# Mutating a nanobody against a FlgD Ig-like domain-containing protein

The target, a FlgD Ig-like domain-containing protein from unclassified Elusimicrobiota: MAALAILCAGTLRAEGNPVQYLPGMAASGGLPREIITDLTNYPNPFDSRKPGMEGQTLISYMLAKDAKVSVEVYGLLGHRVRSWEFTAGANGGRQGSNLITWDGTNDAGRKVSKGGYLAQIVIETPETTVTAVRKIGVIH

The starting nanobody (VHH): EVQLVESGGGLVQAGGSLRLSCVASGITFGMFAMAWYRQPPGNERDWVATILTDITYYADSVKGRFTVSRDNAKNTLYLQMNSLEPEDTATYYCWDMFGDIWGQGTLVTVSS

Modelled complex:
């Protein structure tokens, strides 16, 4: 519950920029030991009917270490529309930078309707499982 | 097809500087999502720096000493490395994140 409220507030505060971290916000615990940081997507919202790269959103995040990662996109009523799984050490689960593209299609390859979606990133390590979320807008 | 070629590595004394280059050929969508990784001898590949469009990110161990930049007209990614330490000794690789293509690397050796 608190994570969704924080994510929504953070998203709203970054209106002209998909991700904007303000000093003293929820990450004020200070230590850079979080397994995932800098989760964002661009463009947001995106127009999935545009050709080429303009019809895609680039989901990016940093991982502190190699980890197994699942990325799932849900409609706001809770239905899953798309998923990816990444092995530790490959793009999607690599220590450092990761970049995933979504062209606004569901698992059947069909364009989703315009509206709000929630990307859920689940990071599995031997010690713990961590979840991060990002609200993604699709326009037409 | 995309190819990446790193250059600029070599032997340098601690406290010195080097600039690495990564030249891309065949890149279709430009160099808007690029990263540097390094692999120290006998160790796993570690993230160094990333440039996404105009935003840059750095590993804590290099922040303030290394600068990533790019020249889109030349399809070239740079890594300026200052105040080098022996712990920076590694083979440095560039990575085209969108295309998921790696270069073959350039060796940097920092002696004390």

The site lay mostly on target strands carrying Thr40, Tyr42, Leu58, Ser60, Met62, Ser97, Asn98, Leu99 and Thr101. It also took in Met53 on a helix and the loop residues Asp38, Gln56, Asn91 and Arg94 through Gly96. The starting binder met it with all three CDRs and with framework residues, notably Tyr37, Trp47 and Trp102.

Numbering is sequential along each chain and follows no antibody scheme. All structures and effects on binding here are computed estimates, and none was measured.

## Trial 1: Y57H, M97L and D100S

With Y57H, M97L and D100S together, predicted affinity fell sharply. In the starting binder, Tyr57 rested against target Asp38 and Met62, Met97 lay along target Ser97, Asn98 and Leu99, and Asp100 grazed target Asn91 and Arg94. The variant could not be placed reliably, so its contacts are unknown and no single mutation can be blamed. The start remained the parent sequence, meaning the best so far, on which the next trial was built.

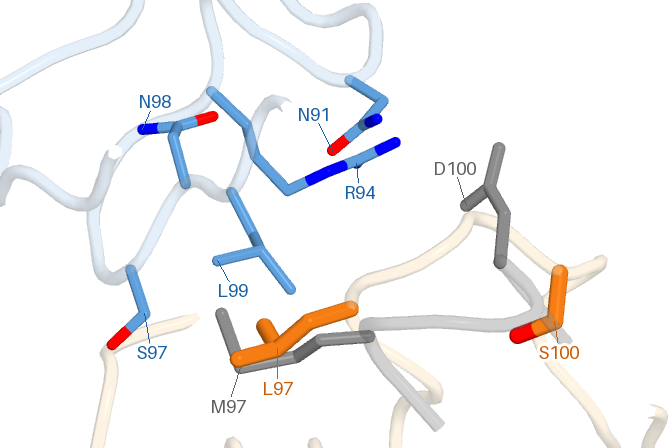
M97L and D100S near target Asn91, Arg94, Ser97, Asn98 and Leu99, with old side chains in gray, new ones in orange and target residues in blue. Dashes in these pictures mark polar contacts in a single prediction; some don't hold up in repeat predictions, and the text doesn't count them.

## Trial 2: F29H and I55L

The pair F29H and I55L came out ahead in the prediction. Phe29 in CDR1 had only brushed target Met53, and His29 made no consistent contact. Neither isoleucine nor leucine at CDR2 position 55 engaged the target steadily. Framework Asp46 gained a hydrogen bond to target Gln95, which may reflect a small shift in the pose, but the mutated residues' own contacts do not explain the gain. Both mutations were carried forward.

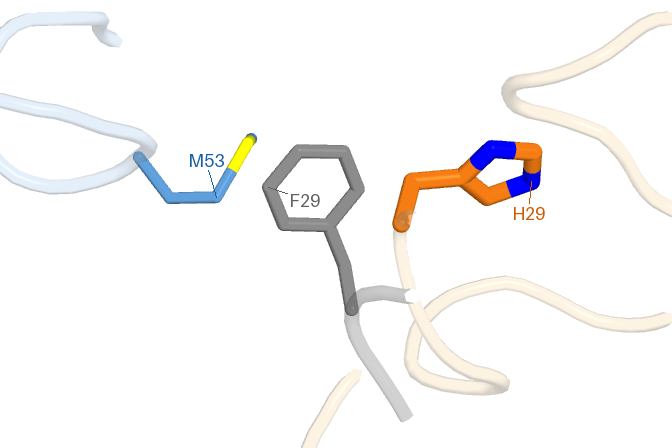
F29H beside target Met53.

## Trial 3: L52I and D100R

Combining L52I with D100R was predicted to be very harmful, and neither was kept. Leu52 in CDR2 had lightly touched target Ser60 and Leu99, while Asp100 in CDR3 sat just within reach of target Asn91 and Arg94. No dependable binding arrangement emerged. An arginine near target Arg94 could cause charge repulsion, though that cannot be separated from the change at position 52.

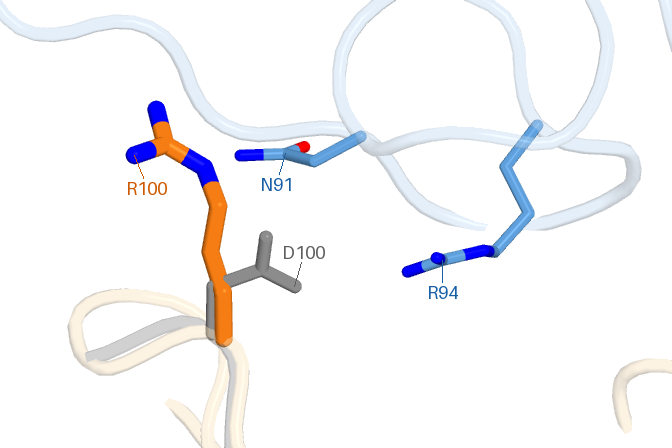
D100R near target Asn91 and Arg94, with the variant laid onto the earlier design's pose.

## Trial 4: L52V and W95F

Predicted affinity decreased greatly with L52V and W95F, so the parent sequence stayed as it was. Trp95 in CDR3 had pressed against target Asn91, Arg94 and Ser97, whereas binder Leu52 was a marginal contact. Both replacements are smaller, and phenylalanine offers less ring surface to an arginine than tryptophan does. Lost packing is therefore plausible, but the variant's placement was too uncertain to show it.

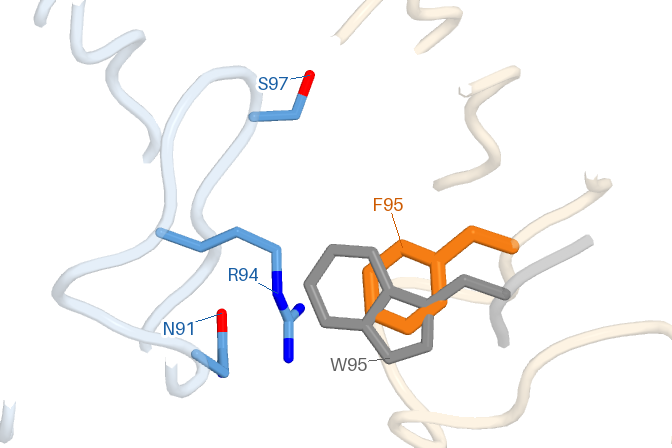
W95F with target Asn91, Arg94 and Ser97.

## Trial 5: F98Y

With F98Y alone, predicted affinity rose sharply. Phe98 in CDR3 had contacted target Met53 and Thr101. Tyr98 lay against target Leu58 and Thr101 and formed a hydrogen bond to target Gln56. Tyrosine probably suits this spot because its ring can cover nonpolar surface while its hydroxyl reaches a polar neighbor. F98Y joined the parent sequence.

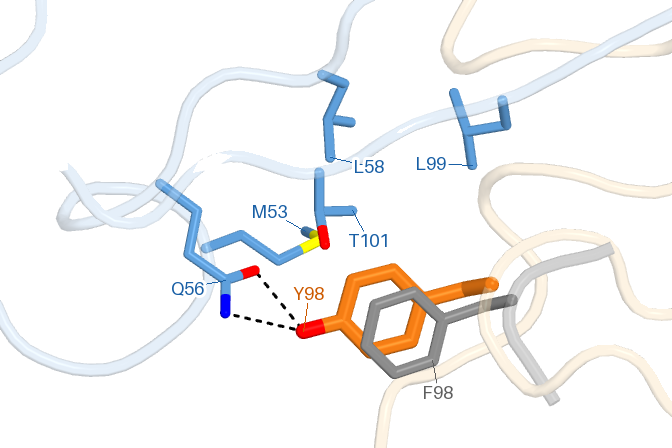
F98Y among target Met53, Gln56, Leu58, Leu99 and Thr101.

## Trial 6: T50R

T50R came out far behind in the prediction and was dropped. Thr50 in CDR2 had both touched and hydrogen-bonded to target Ser97. Arg50 reached target Met62 and Ser97 but lacked the hydrogen bond, and binder Tyr57 lost its contact with Met62. The likely cost was fitting a long, positively charged side chain into the interface while giving up a polar pairing.

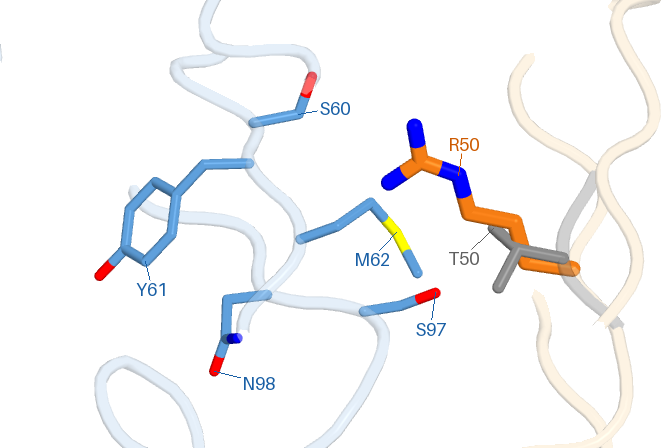
T50R near target Ser60, Met62 and Ser97.

## Trial 7: Y98L

Y98L was predicted to be harmful. Leucine at this CDR3 position found target Met53 and Leu99, but gave up the tyrosine's contacts with target Leu58 and Thr101 and its hydrogen bond to Gln56. Nonpolar contact alone apparently could not replace that combination, and the parent sequence kept Tyr98.

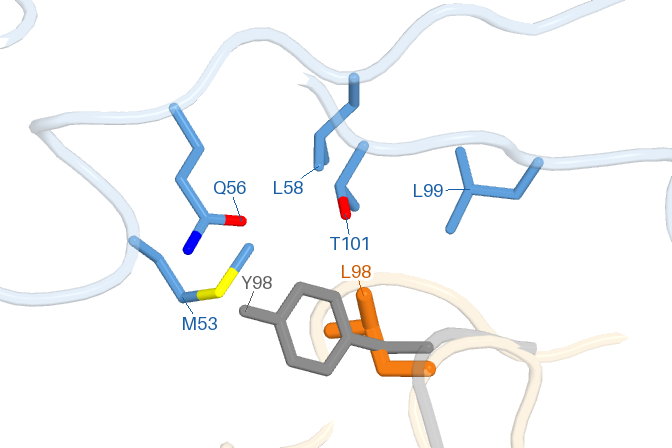
Y98L with target Met53, Gln56, Leu58, Leu99 and Thr101.

## Trial 8: A33R

After A33R, predicted affinity fell steeply, and alanine was retained. Ala33 in CDR1 had just reached target Leu99, and the arginine variant gave no trustworthy pose. A light contact need not mean spare room: a large charged residue probably fits poorly beside this nonpolar part of the target.

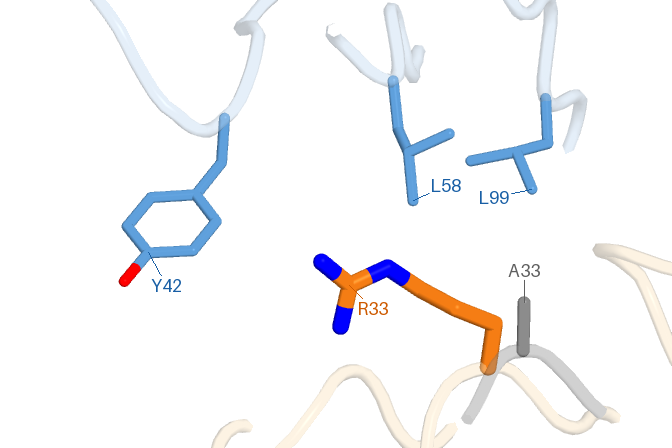
A33R near target Tyr42, Leu58 and Leu99.

## Trial 9: M97I

M97I brought a large decrease in predicted affinity and was discarded. Met97 in CDR3 had spanned target Ser97, Asn98 and Leu99, while Ile97 held only Leu99. Binder Thr50 gained contact with target Met62, evidently without compensating. Both residues are hydrophobic, so shape is the likelier explanation: flexible methionine can stretch along a strand in a way that shorter, beta-branched isoleucine cannot.

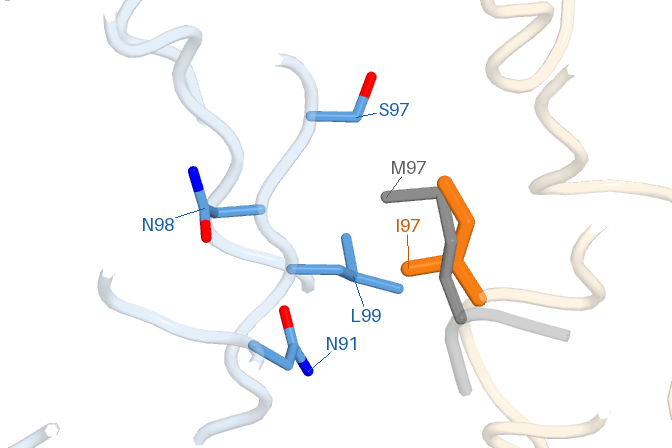
M97I beside target Asn91, Ser97, Asn98 and Leu99.

## Trial 10: Y57L and Y98F

Together, Y57L and Y98F finished far behind the parent sequence in the prediction and were not adopted. Leu57 in CDR2 preserved the tyrosine's contacts with target Asp38 and Met62. Binder Phe98 touched target Met53, Leu58, Leu99 and Thr101 but had no hydroxyl for Gln56. Since Y98F reversed the mutation isolated in trial 5, it is the stronger suspect, although Y57L may have contributed.

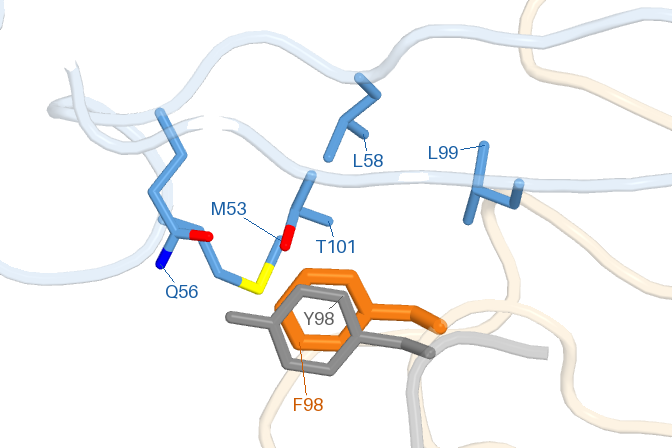
Y98F among target Met53, Gln56, Leu58, Leu99 and Thr101.

## Trial 11: L52T, Y57S and Y98I

Predicted affinity decreased with L52T, Y57S and Y98I, leaving the parent sequence unchanged. The small polar Thr52 and Ser57 in CDR2 made no lasting contact, so position 57 no longer covered target Asp38 and Met62. Binder Ile98 touched only target Met53, without the bond to Gln56. All three positions lost interactions, and their shares of the decrease are unknown.

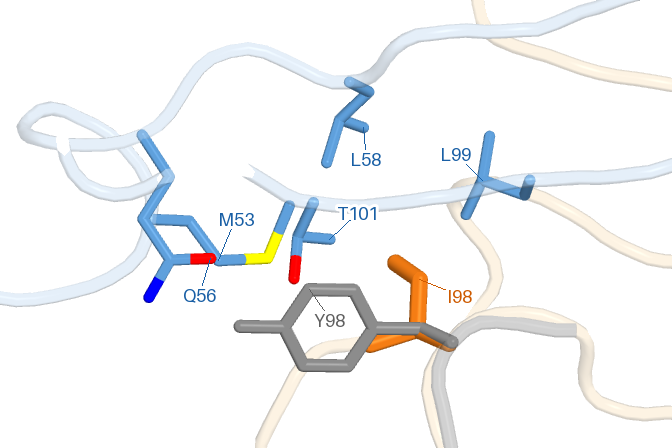
Y98I near target Met53, Gln56, Leu58 and Thr101.

## Trial 12: F32I, L52F and Y57N

The combination of F32I, L52F and Y57N was predicted to be helpful. Ile32 in CDR1 kept the contacts with target Met53 and Leu58 and added Tyr42. Where binder Leu52 had skimmed target Ser60 and Leu99, Phe52 lay across Thr40, Tyr42, Leu58, Ser60 and Leu99. Binder Asn57 retained target Met62 but lost Asp38.

Elsewhere, binder Ala33, Thr50 and Thr53 settled against target Leu99, Met62 and Tyr42, respectively. A flat ring covering the strand surface is an attractive explanation, but L52F was never tested alone. All three mutations entered the parent sequence.

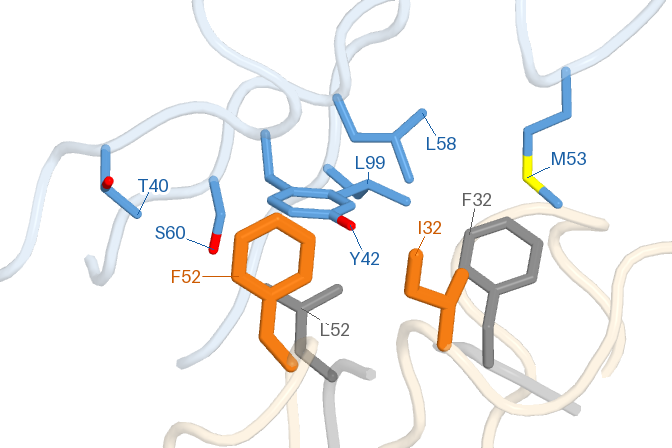
L52F and F32I with target Thr40, Tyr42, Met53, Leu58, Ser60 and Leu99.

## Trial 13: I32T, Y98M and D100Y

With I32T, Y98M and D100Y, predicted affinity fell a long way, and the set was rejected. Binder Ile32 and Tyr98 had shared target Met53 and Leu58, with Tyr98 also bonding to Gln56, while binder Asp100 was peripheral. The variant had no reliable placement. Making position 32 more polar and removing the hydroxyl at 98 could both have mattered, as could the added bulk at 100.

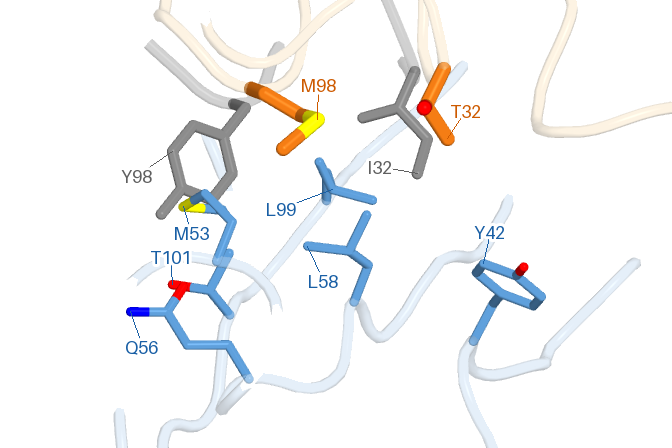
Y98M and I32T near target Tyr42, Met53, Gln56 and Leu58.

## Trial 14: T50E

T50E was predicted to be harmless but offered no clear gain, so threonine stayed. Like Thr50, Glu50 in CDR2 contacted target Met62 and Ser97 and hydrogen-bonded to Ser97, although binder Asn57 lost Met62. Set beside T50R, this suggests that a longer side chain is acceptable if the bond to the serine survives. The sign of the charge may also matter.

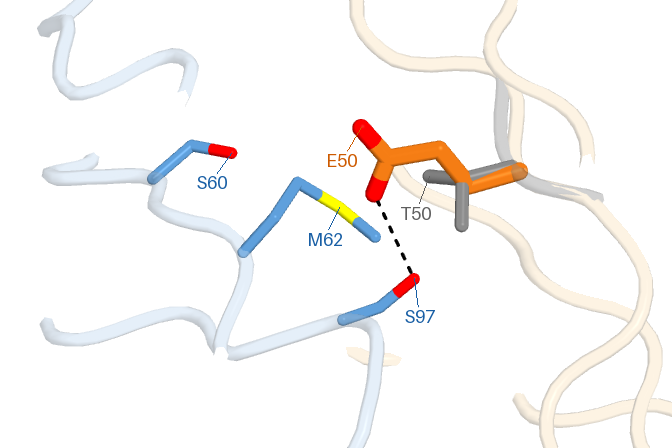
T50E beside target Ser60, Met62 and Ser97.

## Trial 15: W95H and D100W

W95H with D100W came out far behind in the prediction and was not kept. In CDR3, His95 held none of the tryptophan's contacts with target Asn91, Arg94 and Ser97, while Trp100 leaned on Asn91. Framework Tyr37 lost its hydrogen bonds to the backbone of target Gln95 and Ser97, and binder Ile32 lost target Leu58, though binder Trp47 gained packing against Ser97. The disturbance thus spread beyond CDR3, and a tryptophan at 100 apparently could not stand in for one at 95.

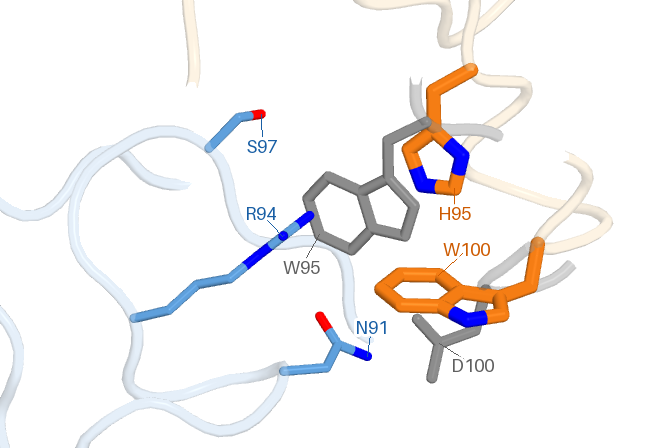
W95H and D100W with target Asn91, Arg94 and Ser97.

## Trial 16: T53S

T53S left predicted affinity about the same, and the parent sequence kept threonine. Thr53 in CDR2 had rested on target Tyr42, which serine, lacking the methyl group, only grazed. That contact seems to contribute little.

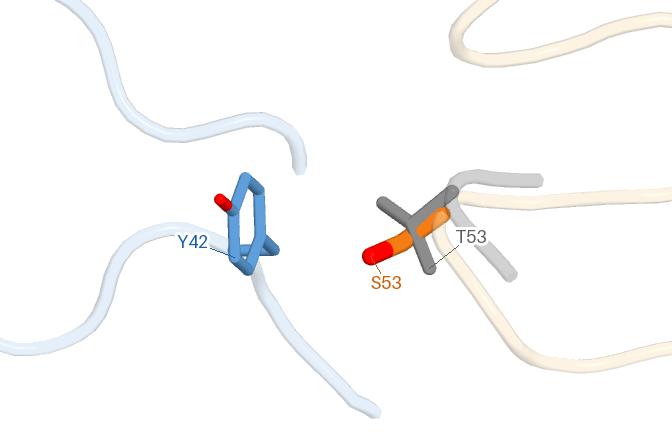
T53S next to target Tyr42.

## Trial 17: T53F and Y98N

The pairing of T53F and Y98N was predicted to be strongly harmful and was set aside. Binder Phe53 added target Leu58 to its Tyr42 contact. Binder Asn98 kept target Met53 and Leu99 but lost Leu58, Thr101 and the bond to Gln56. Binder Asn57 gained a hydrogen bond to target Asp38, yet it and Thr50 both left target Met62, and binder Ile32 left Tyr42. Losing Tyr98 fits the earlier results, but crowding by Phe53 cannot be excluded.

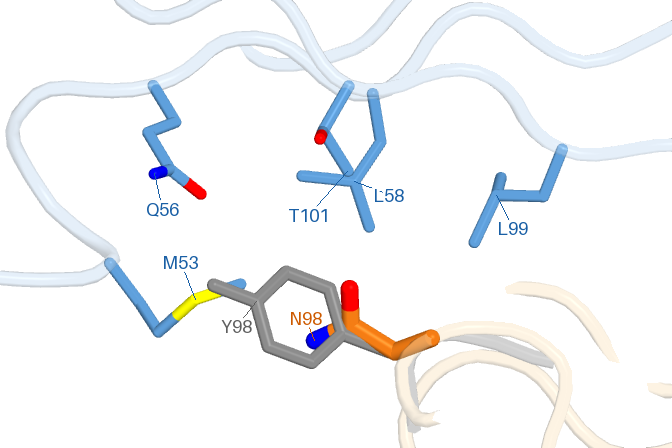
Y98N among target Met53, Gln56, Leu58, Leu99 and Thr101.

## The final design and what this target wants

The best design was the one from trial 12, carrying F29H, F32I, L52F, I55L, Y57N and F98Y. It came out far ahead of the start in the prediction, with a confidently modelled interface.

Its sequence: EVQLVESGGGLVQAGGSLRLSCVASGITHGMIAMAWYRQPPGNERDWVATIFTDLTNYADSVKGRFTVSRDNAKNTLYLQMNSLEPEDTATYYCWDMYGDIWGQGTLVTVSS

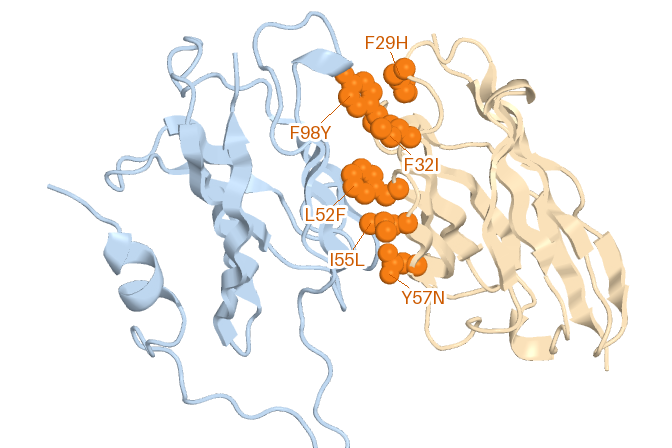
The whole final complex, with the target in pale blue, the binder in pale orange and side chains that differ from the start as orange spheres.

The predictions most clearly favor tyrosine at binder position 98, bonding to target Gln56, and flexible methionine at 97, lying along target Ser97 to Leu99. At binder position 50 they favor a hydrogen-bond partner for target Ser97, either threonine or glutamate. On evidence from combined mutations only, they also favor binder Trp95 against target Asn91 and Arg94, and nonpolar Ile32 and Phe52 over target Tyr42 and Leu58. Framework Tyr37, Asp46, Trp47 and Trp102 held the target stretch from Arg94 to Ser97 in the model, but were never varied.

Binder position 53 accepted serine, and 57 did not strictly need its ring. The predictions argue against arginine at 33 or 50, isoleucine at 97 and every tested replacement for Tyr98. Each variant that shrank Trp95 or replaced Asp100 also fell far behind, although always in the company of other mutations.